Mutational analysis of a nanobody designed against an antibiotic biosynthesis monooxygenase

The target is an antibiotic biosynthesis monooxygenase from Desulfovibrionaceae.

Target sequence: METICVHVLFEARPGFGDRLAKVLLRLQDNSRKDSGCLQYDMHRLPDDPDQFMLYERWESQELLDAHLGAEHLAGVQKEMADVLVDKPLITIWNPLKGE

Starting nanobody, numbered sequentially like the target: QVQLQESGGGLVQAGGSLRLSCAASGSINSNFYRGWYRQAPGKQRELVAVILDDTTTYADSVKGRFTISRDNAKNTVYLQMDSLRPEDTAVYYCNAYLFFNPNKDYWGQGTQVTVSS

Modelled complex:
Amino acid sequence: METICVHVLFEARPGFGDRLAKVLLRLQDNSRKDSGCLQYDMHRLPDDPDQFMLYERWESQELLDAHLGAEHLAGVQKEMADVLVDKPLITIWNPLKGE
Amino acid sequence: QVQLQESGGGLVQAGGSLRLSCAASGSINSNFYRGWYRQAPGKQRELVAVILDDTTTYADSVKGRFTISRDNAKNTVYLQMDSLRPEDTAVYYCNAYLFFNPNKDYWGQGTQVTVSS
């Protein structure tokens, strides 16, 4: 079992931060219900209300892939396309081994 | 392996029009967002337009002048650029991506668009 860690940065168009926050909170609630989701936590930058960070943990790549194909994600993607400057910056991480 | 191929760039007078095309390989299916980005000398690459299904999004600087469209039978996306301005001069890149999957984010080699006064 290999935990998959995901770090995501979102940048809303200037002044669209509150609209993006509503969409991101819905995404968070639905994603936490997806099988294999260990953590799915949205964060807002204190000094720039248009910038957000998401941290995810998944039980496996297979379950993350299933999440990426979920219908609730498709609807959210369309809503976000109108309020984002650009596509989110997504990076995949492994937990640092030492244990 | 070429996944995306742009065409249609060139030199055009201000006020003129150009149509860019971006053909994609079969591995880039209809679930992919398809888009155009541009990069002027000394500037960061910026979003111009993106399309998924019938939903389109444009940068504010091109709204009303540029139109993105697609032909699923040819797996090809177009950017119709009207009322061109010198400020539109850039290398234009086509892009195809799955929104939440960083491993499925593909770029063309770019095509130059030059708008003269």

All structures and binding effects described here are computed, not measured.

The starting nanobody is the first template, the best design so far on which each mutant is built. Binding-wise, the mutant with phenylalanine in place of Pro102 is predicted to be greatly impaired. In CDR3, the proline rests on target Ile90 and Ile92, whereas the mutant cannot be placed reliably. The loop may need proline's rigidity or lack room for an aromatic ring.

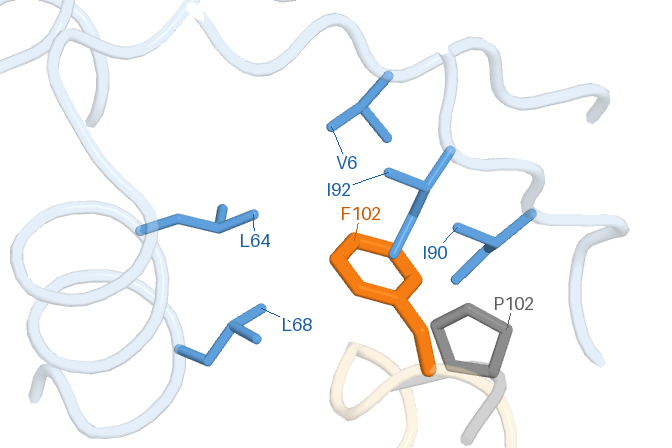
Phenylalanine in place of Pro102 near target Ile90 and Ile92, with the old side chain gray, the new one orange and target residues blue. Each close-up shows one of several predicted models, with close polar atoms joined by dashes; the description keeps to bonds found in a majority of the models.

When lysine in place of Leu98 and leucine in place of Phe100 are modeled together, the complex is strongly stabilized. Leu98 has no consistent contact, and the lysine only grazes target Leu68. Phe100 lies against target Phe10, Leu27, Leu73, Gln77, Met80 and Ile90, while the smaller leucine settles on Phe10, Pro88 and Ile90. Binder Phe99 leaves target Leu84 and Pro88, but Asn31 and Thr57 gain hydrogen bonds to target Gln77 and Ala81, respectively, and Thr55 meets Ala81. The nanobody may seat better overall, although neither mutation can be credited alone. This mutant becomes the template.

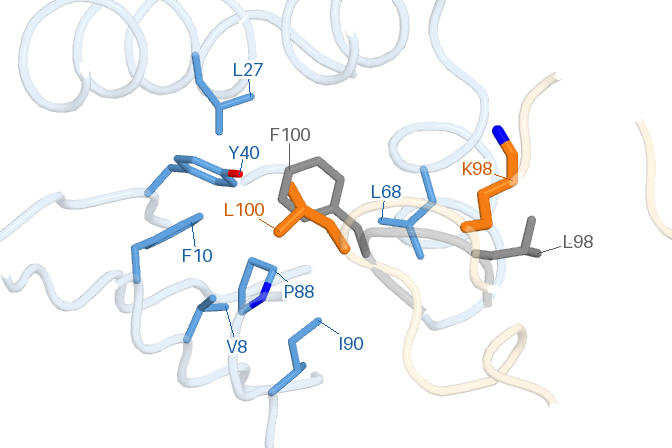
Lysine in place of Leu98 and leucine in place of Phe100, with target Phe10, Leu68, Pro88 and Ile90.

With methionine in place of Leu52 and tyrosine in place of Leu100, the nanobody is expected to bind much more loosely. In CDR2, Leu52 covers target Gln77 and Ala81, but methionine merely brushes Gln77. The tyrosine reaches toward target Val8, Leu54 and His67 and hydrogen-bonds to Tyr40 and Glu56, giving up Phe10 and Pro88. The backbone of binder Phe99 also loses its hydrogen bond to target Gln77. The new contacts apparently do not repay these losses, and the template is kept.

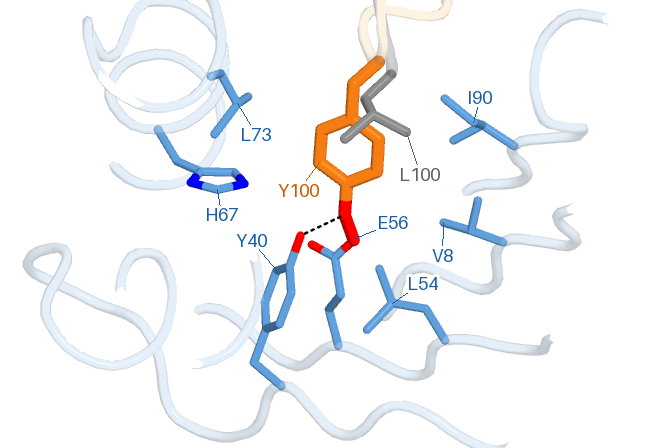
Tyrosine in place of Leu100, with target Val8, Tyr40, Leu54, Glu56 and His67.

The mutant with aspartate in place of Tyr97 is impaired in predicted binding. Both CDR3 side chains lie against target Lys87, but the aspartate forms no salt bridge with it. A broad ring probably covers the lysine's aliphatic stem better than a short carboxylate does, and Tyr97 stays.

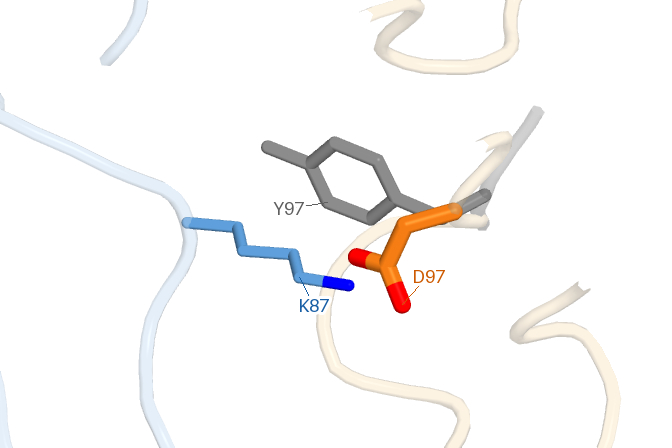
Aspartate in place of Tyr97, with target Lys87.

Modeling valine in place of Thr57 together with arginine in place of Asn101 strongly destabilizes the complex. Valine touches target Asp82 but lacks the hydroxyl that bonds Thr57 to the backbone of target Ala81. The arginine keeps the contact of Asn101 with target Leu68 and adds a hydrogen bond to the Asp65 backbone, while binder Phe99 loses its bond to target Gln77. The lost hydrogen bonds may be responsible, but the mutations are not separated, and neither is retained.

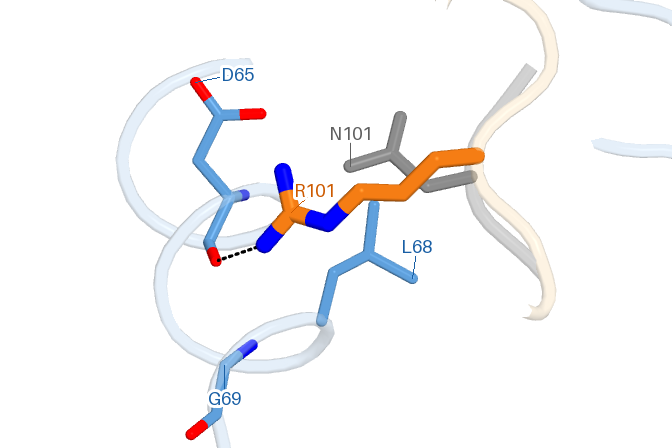
Arginine in place of Asn101, with target Asp65, Leu68 and Gly69.

Given arginine in place of Tyr97 and serine in place of Phe99, the nanobody is predicted to bind far more weakly. In the template, Tyr97 leans on target Lys87 and Phe99 on Val76, Gln77 and Met80; the mutant has no dependable binding mode. Arginine would bring a positive charge to the lysine and serine would remove a large hydrophobic surface, so either could be at fault.

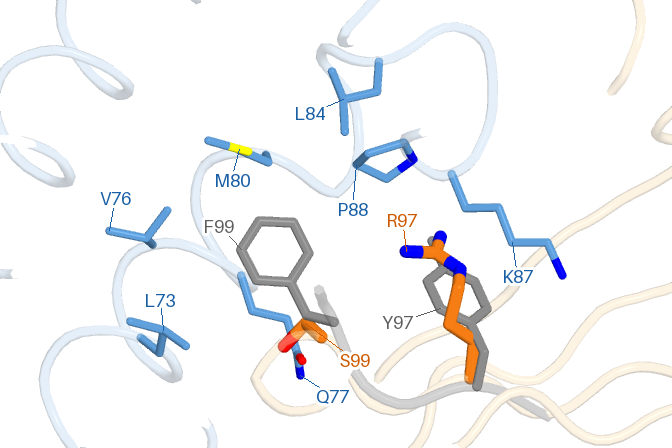
Arginine in place of Tyr97 and serine in place of Phe99, overlaid on the template's pose near target Val76, Gln77, Met80 and Lys87.

For the mutant with methionine in place of Phe99 and aspartate in place of Leu100, computed binding is severely impaired. The template's hydrophobic pair spans target Val76, Gln77, Met80, Phe10, Pro88 and Ile90, and no reliable complex emerges without it. Burying a carboxylate among nonpolar residues is a plausible cause, although loss of the ring may contribute.

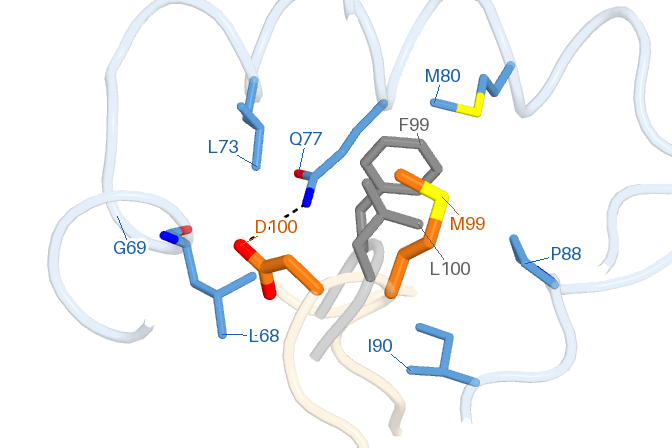
Methionine in place of Phe99 and aspartate in place of Leu100, with target Gln77, Met80, Pro88 and Ile90.

When glutamate is modeled in place of Tyr97, the complex is greatly destabilized. Unlike aspartate, it forms a salt bridge with target Lys87, but the nanobody shifts. Binder Asn31 and Tyr33 lose their hydrogen bonds to target Gln77, Ser30 gains one, and Tyr33 moves onto target Lys87 and Pro88. The ion pair seems a poor exchange for the ring, which is kept.

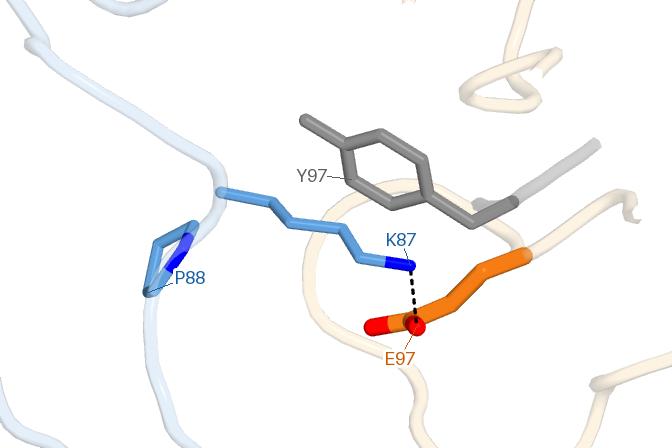
Glutamate in place of Tyr97, with target Lys87 and Pro88.

With glycine in place of Asn103, the nanobody is expected to bind about as before. The CDR3 asparagine only skims target Gln61, and glycine makes no lasting contact. The position appears peripheral, and the template is unchanged.

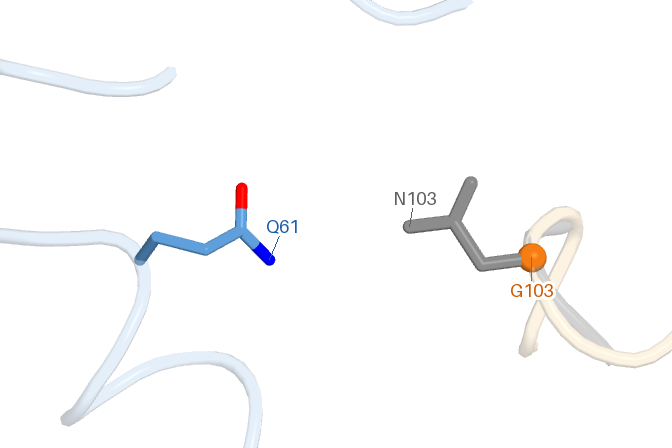
Glycine in place of Asn103, with target Gln61.

Binding-wise, the mutant with histidine in place of Asn95 is predicted to be impaired. At the base of CDR3, asparagine hydrogen-bonds to target Lys87, whereas histidine simply rests against it. The small amide is probably better placed to make that bond, and it stays.

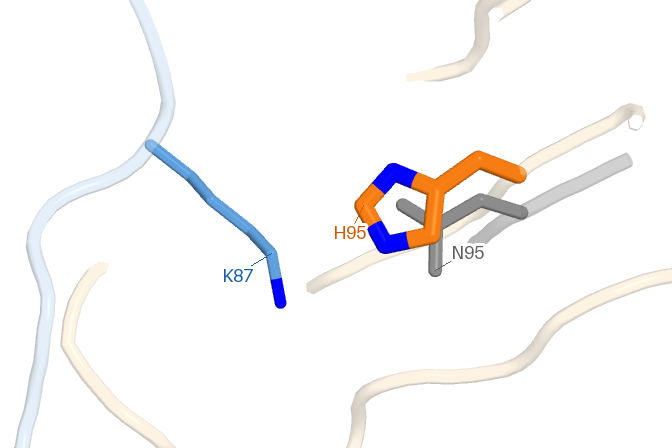
Histidine in place of Asn95, with target Lys87.

When lysine in place of Asp53 is modeled, the complex is destabilized. The CDR2 aspartate lightly touches target Lys78, but the new lysine finds no steady partner, and binder Phe99 loses its backbone bond to target Gln77. Repulsion between the lysines is a likely reason, and Asp53 is retained.

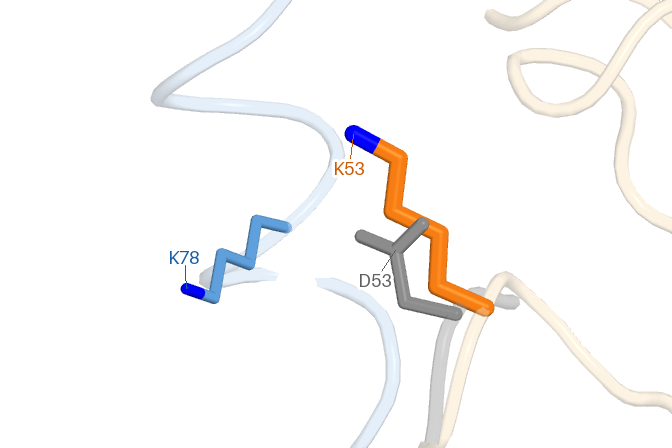
Lysine in place of Asp53, with target Lys78.

Once asparagine is put in place of Thr57, the nanobody is predicted to bind more tightly. Threonine hydrogen-bonds to the backbone of target Ala81, whereas asparagine bonds to that of Leu84 and lies against Asp82. Binder Leu52 also gains contact with target Lys78. The longer polar side chain may fit better where the target's helix gives way to a loop. This mutant becomes the template.

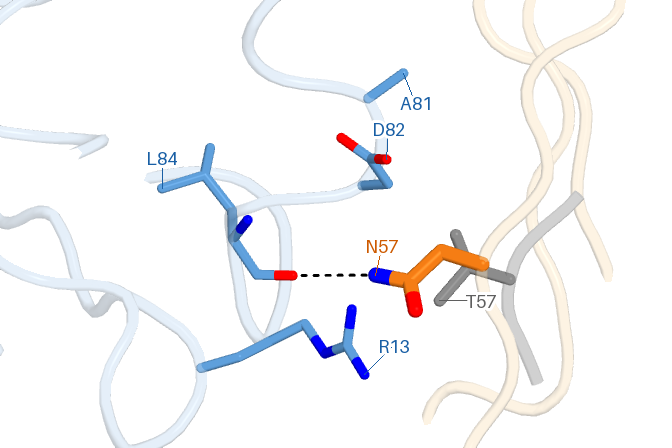
Asparagine in place of Thr57, with target Arg13, Ala81, Asp82 and Leu84.

The mutant with lysine in place of Leu100 is severely impaired in predicted binding. Leucine sits on target Phe10, Pro88 and Ile90, while the mutant yields no trustworthy pose. This single mutation suggests that the hydrophobic patch rejects a charge, consistent with the earlier mutant containing Asp100.

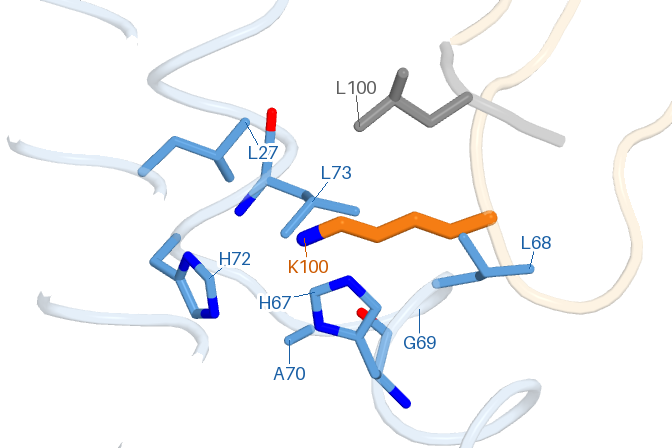
Lysine in place of Leu100, overlaid on the template's pose near target Leu27, His67, Leu68 and Leu73.

Modeling glutamate in place of Asp53 leaves the complex essentially unaffected. In the current template, the aspartate forms a salt bridge with target Lys78, which glutamate preserves while adding some packing. Charge appears to matter more than length here, and Asp53 stays.

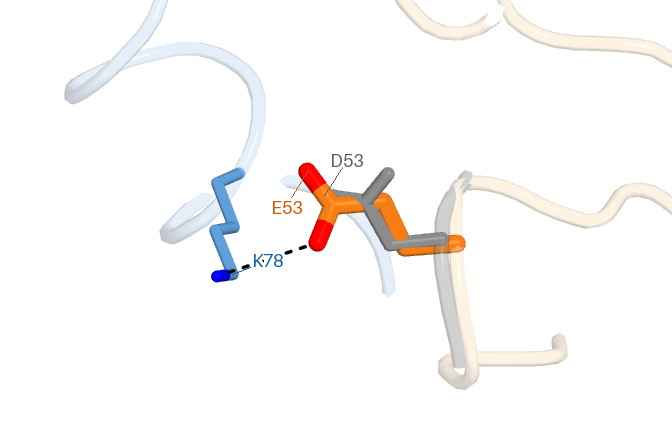
Glutamate in place of Asp53, with target Lys78.

With tyrosine in place of Asn101, the nanobody is expected to bind more loosely. Both residues touch target Leu68, and tyrosine adds a hydrogen bond to its backbone. Binder Tyr97, Pro102 and Asp105 also gain packing with target Pro88, Ile92 and Lys87, respectively. These contacts do not explain the decline, and the mutation is dropped.

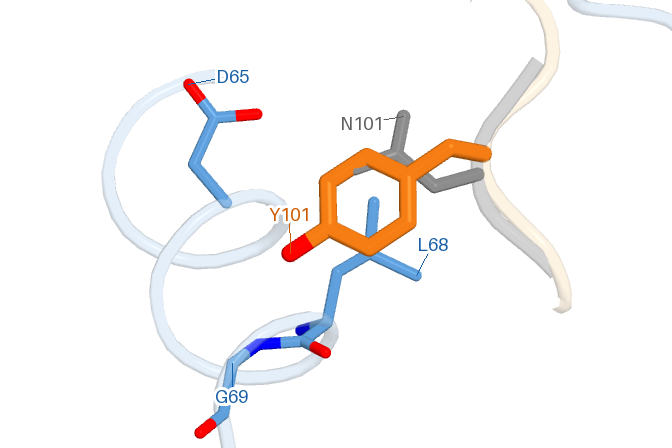
Tyrosine in place of Asn101, with target Asp65, Leu68 and Gly69.

Binding-wise, the mutant with glutamate in place of Asn57 and asparagine in place of Phe99 is predicted to be greatly impaired. In the template, Asn57 meets target Asp82 and Leu84, and Phe99 covers Val76, Gln77 and Met80; the mutant's position on the target is uncertain. Glutamate might be repelled by Asp82, and asparagine offers little hydrophobic surface, but their effects cannot be separated.

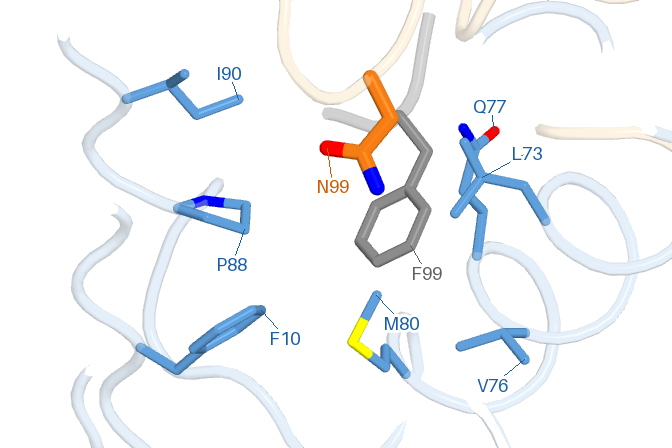
Asparagine in place of Phe99, with target Val76, Gln77, Met80 and Pro88.

When tryptophan is modeled in place of Tyr33, the complex is about as stable as before. Either CDR1 ring lies on target Gln77 and Ala81 and hydrogen-bonds to Gln77. Binder Asn57 gains a bond to target Arg13 and Pro102 reaches target Ile92, while Asn31 loses its bond to Gln77. The changes seem to balance, and Tyr33 is kept.

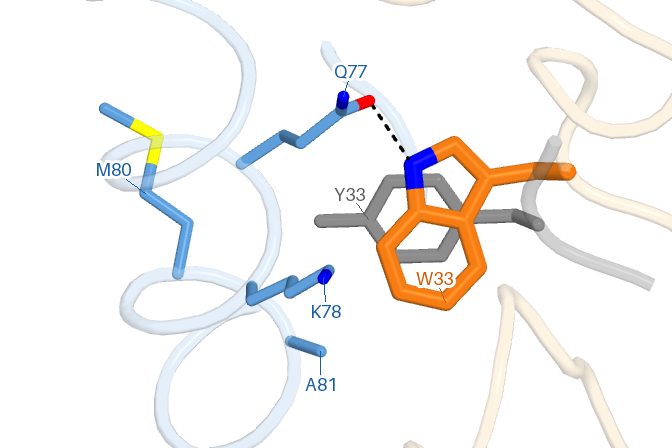
Tryptophan in place of Tyr33, with target Gln77, Lys78, Met80 and Ala81.

Once tyrosine is put in place of Leu52, the nanobody is predicted to bind more tightly. The ring keeps the leucine's contacts with target Gln77 and Lys78 but gives up Ala81. Binder Asp54 gains a salt bridge with Lys78, and Asn57 moves from target Asp82 to Arg13. A flat ring may suit these long polar side chains and help position the CDR2 acids. This mutant becomes the template.

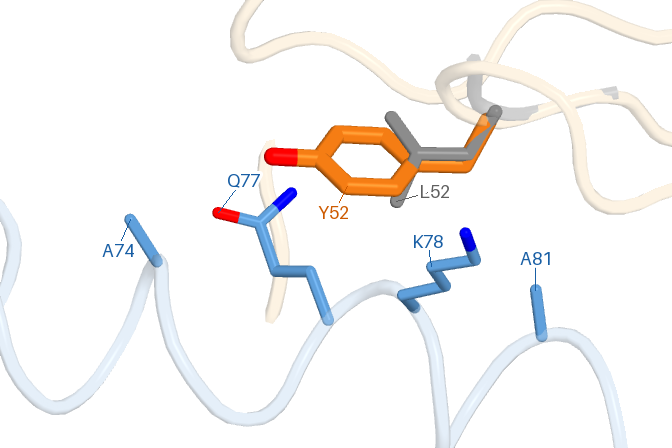
Tyrosine in place of Leu52, with target Ala74, Gln77, Lys78 and Ala81.

On this template, the mutant with glutamate in place of Tyr97 is severely impaired in computed binding. The salt bridge with target Lys87 forms again and binder Pro102 gains target Ile92, but Asn57 loses target Arg13 and Phe99 loses target Pro88. As before, charge pairing does not seem to substitute for the ring, and the template stands.

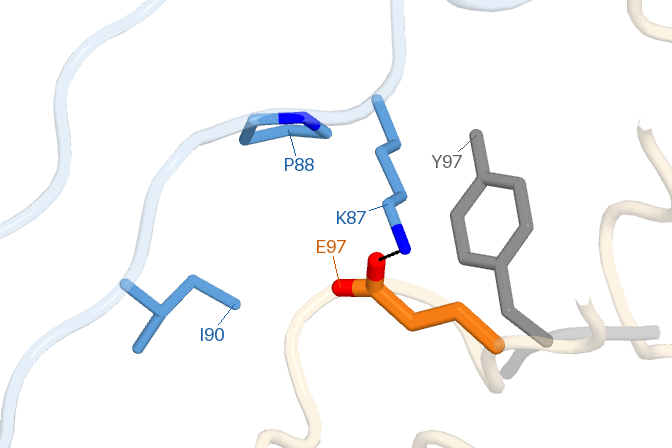
Glutamate in place of Tyr97, with target Lys87, Pro88 and Ile90.

The best design overall carries Tyr52, Asn57, Lys98 and Leu100. It has a confidently modeled interface and is predicted to bind far better than the starting nanobody.

Final sequence: QVQLQESGGGLVQAGGSLRLSCAASGSINSNFYRGWYRQAPGKQRELVAVIYDDTTNYADSVKGRFTISRDNAKNTVYLQMDSLRPEDTAVYYCNAYKFLNPNKDYWGQGTQVTVSS

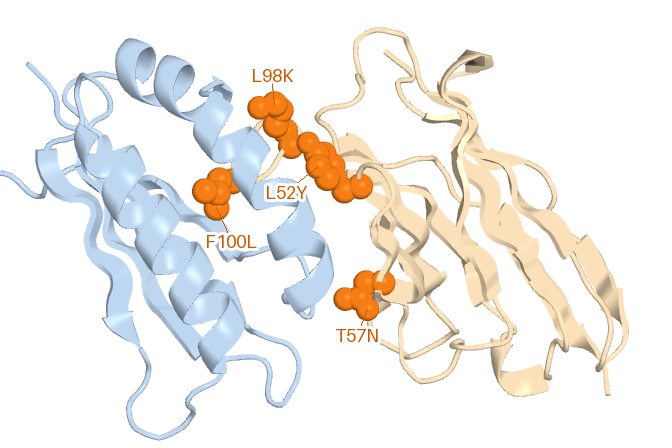
The final complex, with the target pale blue, the nanobody pale orange and side chains that differ from the start as orange spheres.

The predictions favor a hydrophobic CDR3 tip, with Phe99 against target Val76, Gln77, Met80 and Pro88, Leu100 on target Phe10, Pro88 and Ile90, and Pro102 on Ile90. Leu100 was introduced only together with Lys98, which finally hydrogen-bonds to the backbone of target Leu68, and Phe99 was replaced only in double mutants. Target Lys87 is best served by the ring of Tyr97 and the amide of Asn95, alongside a salt bridge from Asp105. Along the target's Gln77 and Lys78 helix, the models favor aromatic residues at binder positions 33 and 52 and an acid at 53, supported by Asp54, with asparagine at 57 near the helix end. They disfavor a charge at 100, acids at 97, lysine at 53, histidine at 95 and bulky side chains at 101 or 102, even where these add contacts.